# An Antibody Fv Against a DUF2007 Domain-Containing Protein

A histidine on an exposed strand lay at the centre of this site, with a helix on one side and further strands on the other. The target was a DUF2007 domain-containing protein from Bacillales, possibly a single domain of it.

Target: METTLTAAFKKKTDLDLAAKALRKQGVLDLRIHNVIENKESSGTTTYSMDVFVEKSRWRQAEDTLIRHGGQL

Starting Fv: VH: QVQLVESGGGVVQPGRSLRLSCAASGFTSTFSEQHWVRQAPGKGLEWVAIIEYFGDDKYYADSVKGRFTISRDNSKNTLHLQMNSLRAEDTAIYYCARNVIRRTSGGGATLEQVWGQGTTVTVSS VL: QSVLTQPPSVSEAPRQRVTISCSGSSSNNGRFYVNWYQQFPGKAPKLLIYYDSNRSSGVSDRFSGSKSGTSASLAISGLQSEDEAYYYCAAHYIGKPGSVFGGGTKLTVL

Folding the sequences together gives this model.
């Protein structure tokens, strides 16, 4: 049974490293999207990553996202 | 603010080639999952090709494998579809699309899709 | 290769509720999510529902999605004439980038 974790990243390099680490852990899938902010925000575009993972492994995936600068 | 615009459609004879382009504006990154989707006149939607975020993996519908090639030009923020050996059944409007996340002021996030308005390919003798 | 089956058409009176079904195989070990799209003639499709049941930005809460096993549904309550359009489901398989569309359903508001 799967669950989804979602994290935001400001730096592409952090996101890319997180994605590589998560793939090595054997997560089921990764989906990465550009983030659009409204004009009242900082104007910084960030990335969002959806991680599809078996429920038994969600904590390991969460720790990896945080370690690489992901904001849950 | 974000926009996708397709170009390169036209009328061609069977067996010829066309190259479609999808120009993106308002995005800060060229690295995203991007799609080509087509719709034949009076028919439903058919996905044609996908290039993944990293660009290493490309996927095609069976109906176009070996004839169509998806590619991305990061320096120009454009997506391409090279269409070779065109057939009458390739006649369609071709759309490019990509996903984005819109943040709300409350911290929530929703997925949206950005689509172009399409470019028409007609293959007839 | 999976096939998604939708009814070719559905119709219902204004202010009523309609559902549109989407049925497919579970060839990816039953691991896929469903998106729903609205398309008016001459326009690009618009994403309504993603990941089975989430509404995209700006989509009325009259639209809702659900999935059970390999079957998915789009429900539209409080039907309005502006809802008259084509509706497509699409399956996106977890673990690969492939997608498949259903054949589409024409909604007529009587």

Numbering is sequential along each chain. All structures and outcomes here came from computational prediction, and none from experiment. Each variant was compared with the baseline, the best design up to that point.

## 1. Heavy-chain 53, 99, 101 and light-chain 93

The first variant combined heavy-chain Y to F at position 53, N to E at 99 and I to V at 101 with light-chain Y to E at 93. Predicted binding was sharply reduced, and no reliable pose emerged. Heavy-chain Y53 had hydrogen-bonded to target D16, which phenylalanine cannot do, while N99 and I101 had touched the central target H33. No single mutation could be blamed.

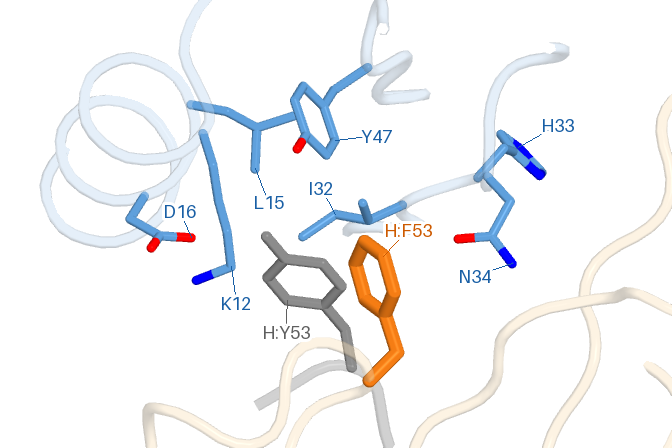
Heavy-chain Y to F at position 53 near target L15, D16 and I32, with the old side chain gray, the new one orange and target residues blue. In every panel, a dashed line is a polar contact in that particular model; the description keeps to bonds found in a majority of the models.

## 2. Heavy-chain 111

L to K at heavy-chain position 111, in CDR-H3, was predicted to destabilize the complex severely. The leucine had rested against target H33. A charge may have been hard to accommodate there in this design, but the binding mode was too uncertain to tell.

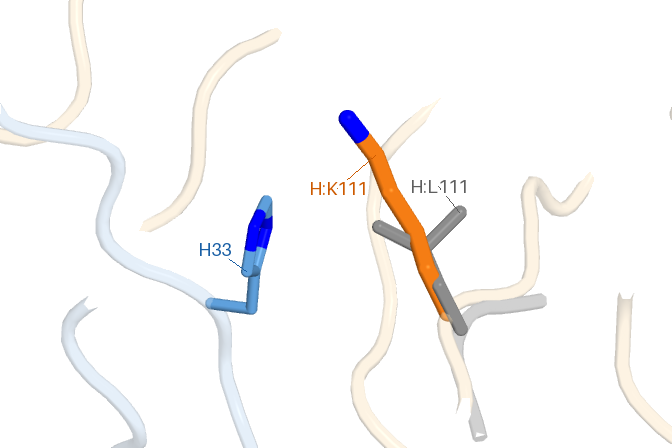
Heavy-chain L to K at position 111, overlaid on the baseline pose beside target H33.

## 3. Light-chain 31

With R to I at light-chain position 31, in CDR-L1, the Fv was predicted to bind far worse. The arginine had lain against target L28 and formed a salt bridge with E54. No dependable pose remained, plausibly because isoleucine offered nonpolar surface without the charge.

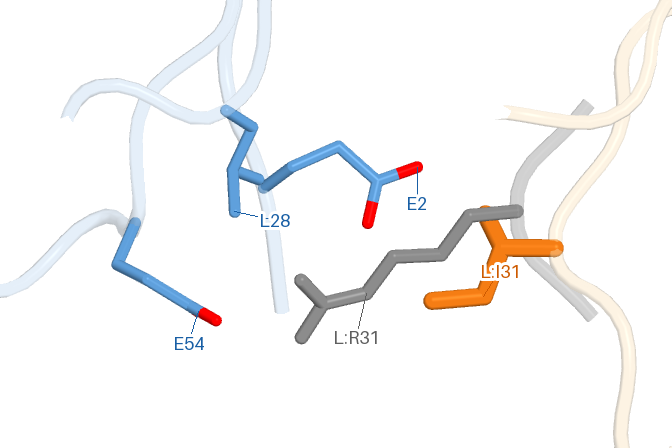
Light-chain R to I at position 31, overlaid on the baseline pose near target E2, L28 and E54.

## 4. Heavy-chain 103 and light-chain 51

Heavy-chain R to W at position 103, together with light-chain Y to Q at 51, scored far below the baseline. R103 had contacted target V35 and paired its backbone with I36; Y51 had covered target D50 and F52, hydrogen-bonding to D50. Losing that ring may have mattered, but the uncertain model could not separate the mutations.

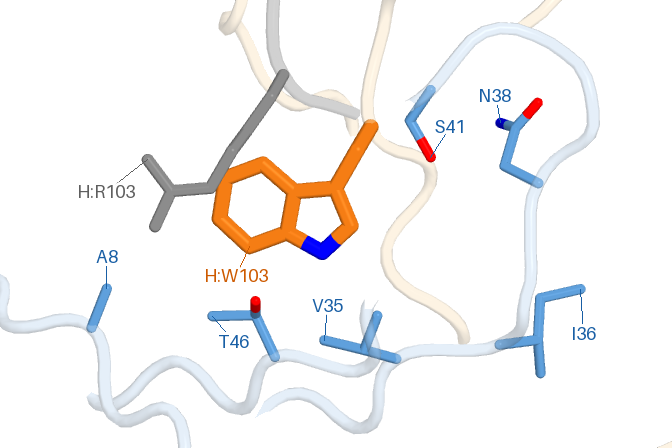
Heavy-chain R to W at position 103 near target A8, V35 and I36.

## 5. Light-chain 33

Y to D at light-chain position 33, in CDR-L1, was predicted to diminish binding greatly. The tyrosine had leaned on target F52, and its replacement left no credible pose. A small carboxylate was probably a poor partner for that aromatic ring.

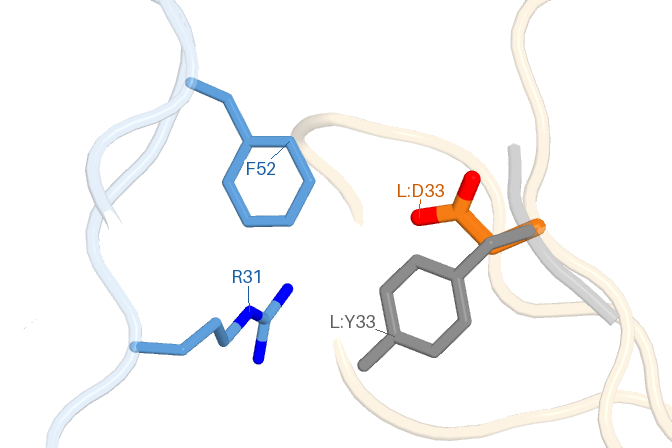
Light-chain Y to D at position 33, overlaid on the baseline pose near target R31 and F52.

## 6. Heavy-chain 53

Predicted binding fell steeply with Y to V at heavy-chain position 53, in CDR-H2. The tyrosine had lain across target L15 and I32 and reached D16 with its hydroxyl. Valine, short and nonpolar, presumably could not do both jobs, though the variant could not be placed reliably.

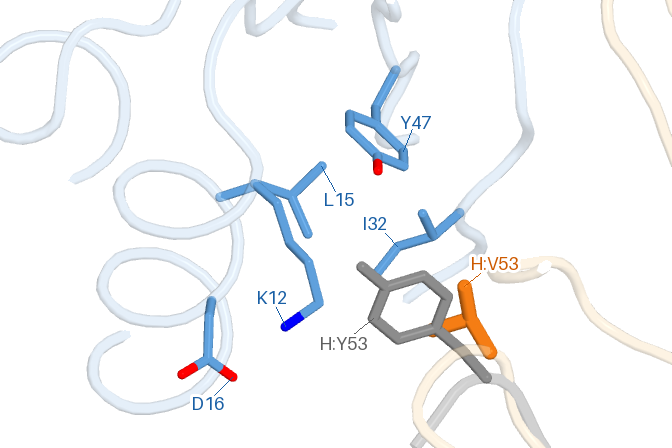
Heavy-chain Y to V at position 53 near target L15, D16 and I32.

## 7. Light-chain 51 and 94

Two conservative light-chain mutations, Y to F at position 51 and I to L at 94, were predicted to destabilize the complex greatly. The first removed the hydroxyl that had bonded to target D50; the second reshaped a side chain lying against target L28 and F52. Either could have mattered, and the pose was unresolved.

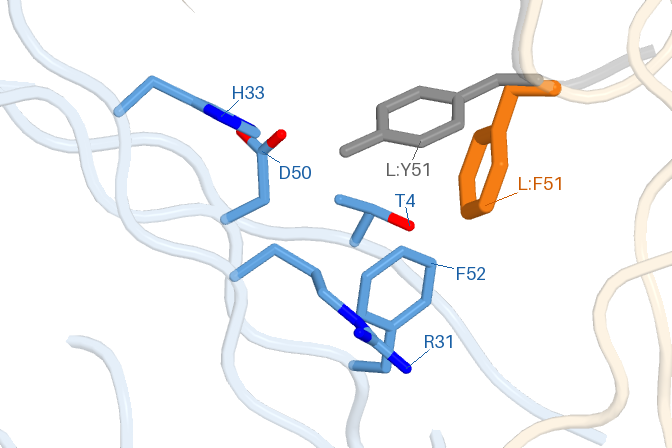
Light-chain Y to F at position 51, overlaid on the baseline pose near target D50 and F52.

## 8. Heavy-chain 31 and 103

Heavy-chain F to D at position 31 and R to F at 103 were predicted to boost binding, and this variant became the baseline. In CDR-H1, F31 had merely touched target K12, whereas D31 formed a salt bridge with it and a hydrogen bond to Y47. In CDR-H3, F103 gave up the backbone bond to target I36 but settled against A8, V35 and S48. Nearby CDR-H1 residues also engaged target N34. Both substitutions looked chemically suitable, and neither was tested alone.

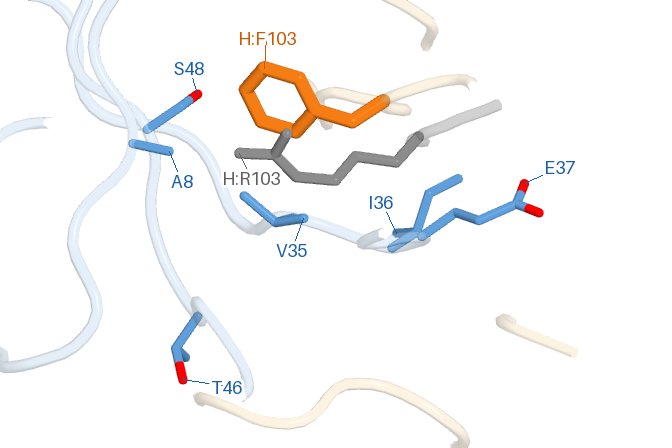
Heavy-chain R to F at position 103 near target A8, V35 and S48.

## 9. Heavy-chain 102 and light-chain 51

Heavy-chain R to D at position 102, paired with light-chain Y to W at 51, left predicted binding much reduced. R102 had contacted target I36, so its reversal put a negative charge near acidic E37. Tryptophan lacked the hydroxyl that had served target D50. With no trustworthy pose, both explanations remained tentative.

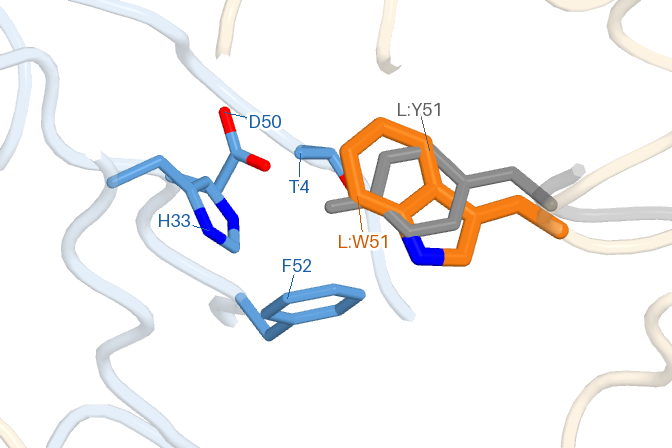
Light-chain Y to W at position 51, overlaid on the baseline pose near target D50 and F52.

## 10. Heavy-chain 27, 29, 53 and 105

This variant carried heavy-chain F to L at position 27, S to A at 29, Y to R at 53 and S to Y at 105. It scored far below the baseline and had no well-defined pose. F27 and S29 had engaged target N34, Y53 had hydrogen-bonded to target K12 and D16, and S105 had lacked a steady partner. Several contacts were thus put at risk together.

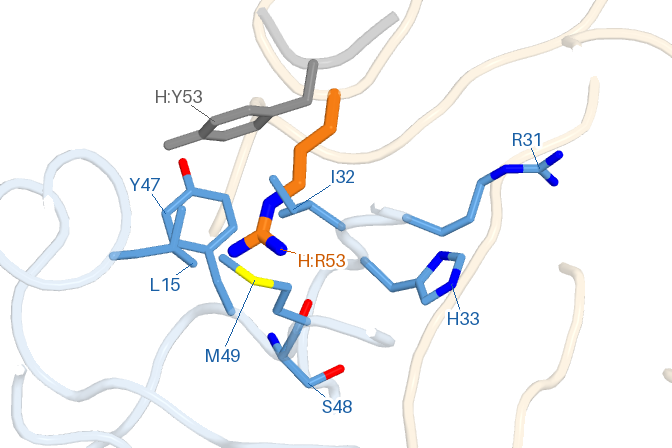
Heavy-chain Y to R at position 53, overlaid on the baseline pose near target L15, I32 and Y47.

## 11. Heavy-chain 111

L to K at heavy-chain position 111 was tried again, now alongside D31 and F103. Predicted binding was improved, and the lysine was carried forward. In this background the leucine had only grazed target H33 and D50, while the lysine formed a salt bridge with D50. The contrast with variant 2 suggested that the intervening mutations had shifted the interface, leaving less leucine packing to lose and an acid within reach.

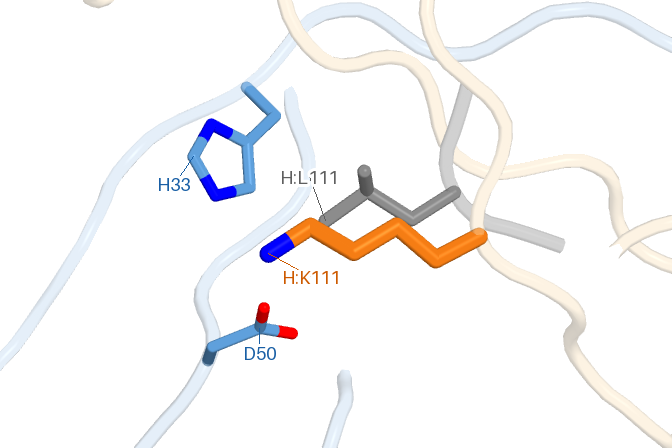
Heavy-chain L to K at position 111 near target H33 and D50.

## 12. Heavy-chain 101 and light-chain 97

The Fv was predicted to bind far worse with heavy-chain I to F at position 101 and light-chain P to E at 97. F101 kept the backbone bonds to target N34 and I36 and added contacts with H33, V35 and D50. E97 gained a salt bridge to target R31, which proline had scarcely reached, but approached the like-charged D29. Repulsion or crowding may have outweighed the added contacts, and a few were lost elsewhere.

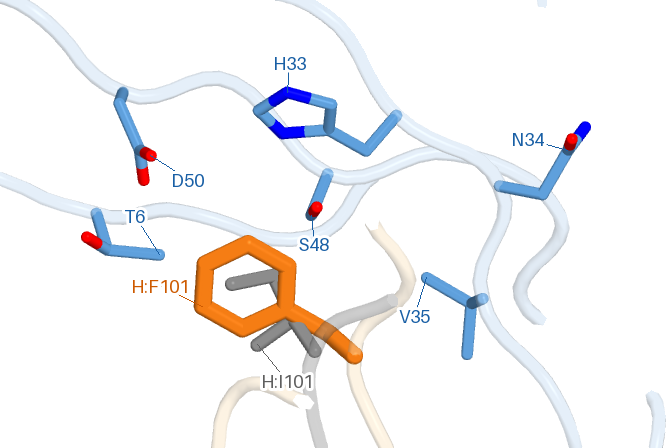
Heavy-chain I to F at position 101 near target T6, H33, V35 and D50.

## 13. Heavy-chain 31, 50, 53 and light-chain 94

Heavy-chain D to F at position 31, I to K at 50 and Y to F at 53 were combined with light-chain I to P at 94. Predicted binding dropped sharply, and the pose became uncertain. The phenylalanines removed the groups that had bonded to target K12, Y47 and D16. The lysine introduced a positive charge near target R31, and proline replaced a side chain touching target E2, L28 and F52. Their effects could not be separated.

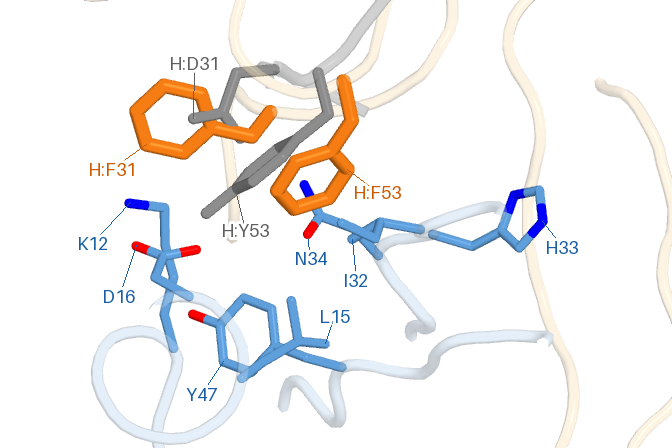
Heavy-chain Y to F at position 53 and D to F at 31 near target K12, D16 and Y47.

## 14. Heavy-chain 53 and 111

Heavy-chain Y to F at position 53 with K to L at 111 was predicted to diminish binding greatly. F53 preserved the ring's packing but lost the hydrogen bonds to target K12 and D16. L111 returned to target H33, forfeiting the salt bridge to D50. Nonpolar contact apparently could not replace these polar links, although the hydroxyl's share was not isolated.

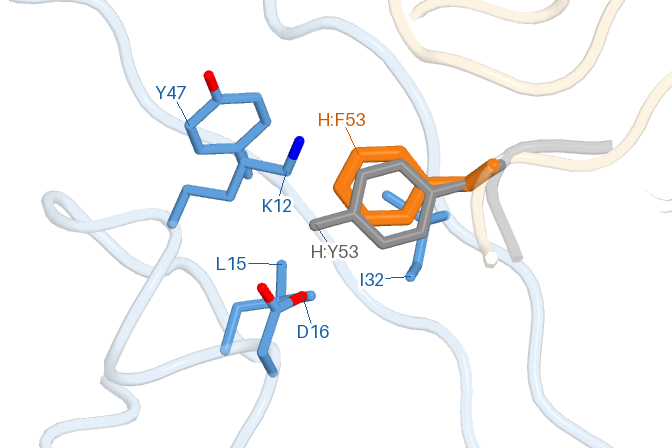
Heavy-chain Y to F at position 53 near target K12, L15, D16 and I32.

## 15. Heavy-chain 52, 103, 104 and 107

Heavy-chain E to Q at position 52, F to Y at 103, T to D at 104 and G to L at 107 were together predicted to stabilize the complex, and all were kept. Y103 retained target A8, paired its backbone with E37 and K39, and hydrogen-bonded to the backbone of Q71. D104 formed a salt bridge with target K39, where threonine had made no steady contact. Q52 surrendered a salt bridge to target R31, and L107 only brushed E40. The wider grip on the target loop probably paid for that loss, though no mutation was isolated.

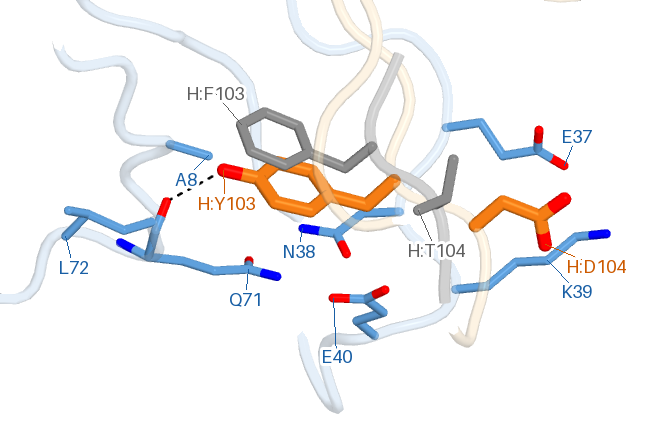
Heavy-chain F to Y at position 103 and T to D at 104 near target E37, K39, E40 and Q71.

## What the target wants

Variant 15 was the best design overall, predicted to bind far better than the start, with a confidently modelled interface. It carried heavy-chain D31, Q52, Y103, D104, L107 and K111.

Final Fv: VH: QVQLVESGGGVVQPGRSLRLSCAASGFTSTDSEQHWVRQAPGKGLEWVAIIQYFGDDKYYADSVKGRFTISRDNSKNTLHLQMNSLRAEDTAIYYCARNVIRYDSGLGATKEQVWGQGTTVTVSS VL: QSVLTQPPSVSEAPRQRVTISCSGSSSNNGRFYVNWYQQFPGKAPKLLIYYDSNRSSGVSDRFSGSKSGTSASLAISGLQSEDEAYYYCAAHYIGKPGSVFGGGTKLTVL

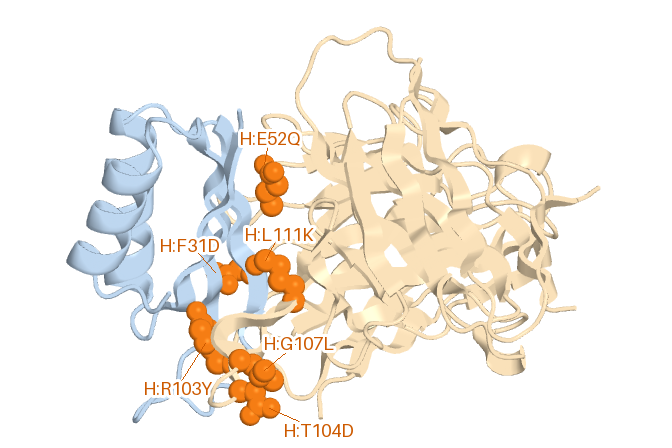
The final complex, with the target pale blue, the binder pale orange and side chains that differ from the start as orange spheres.

The predictions favored backbone pairing along the target's exposed strand and adjoining loop, through heavy-chain E33, I101 and Y103, supported by matched charges. Acids at heavy-chain 31 and 104 met target K12 and K39, and light-chain R31 met target E2 and E54. Lysine at heavy-chain 111 suited target D50, but only after the changes at 31 and 103.

They also favored tyrosines that both packed and hydrogen-bonded, at heavy-chain 53 and 103 and light-chain 51, with light-chain Y33 and I94 covering target F52. Much of this evidence came from combined mutations. On that basis, a binder should avoid shrinking those rings, removing their hydroxyls, dropping the light-chain R31 charge, or adding bulk at heavy-chain 101 together with an acid near target D29.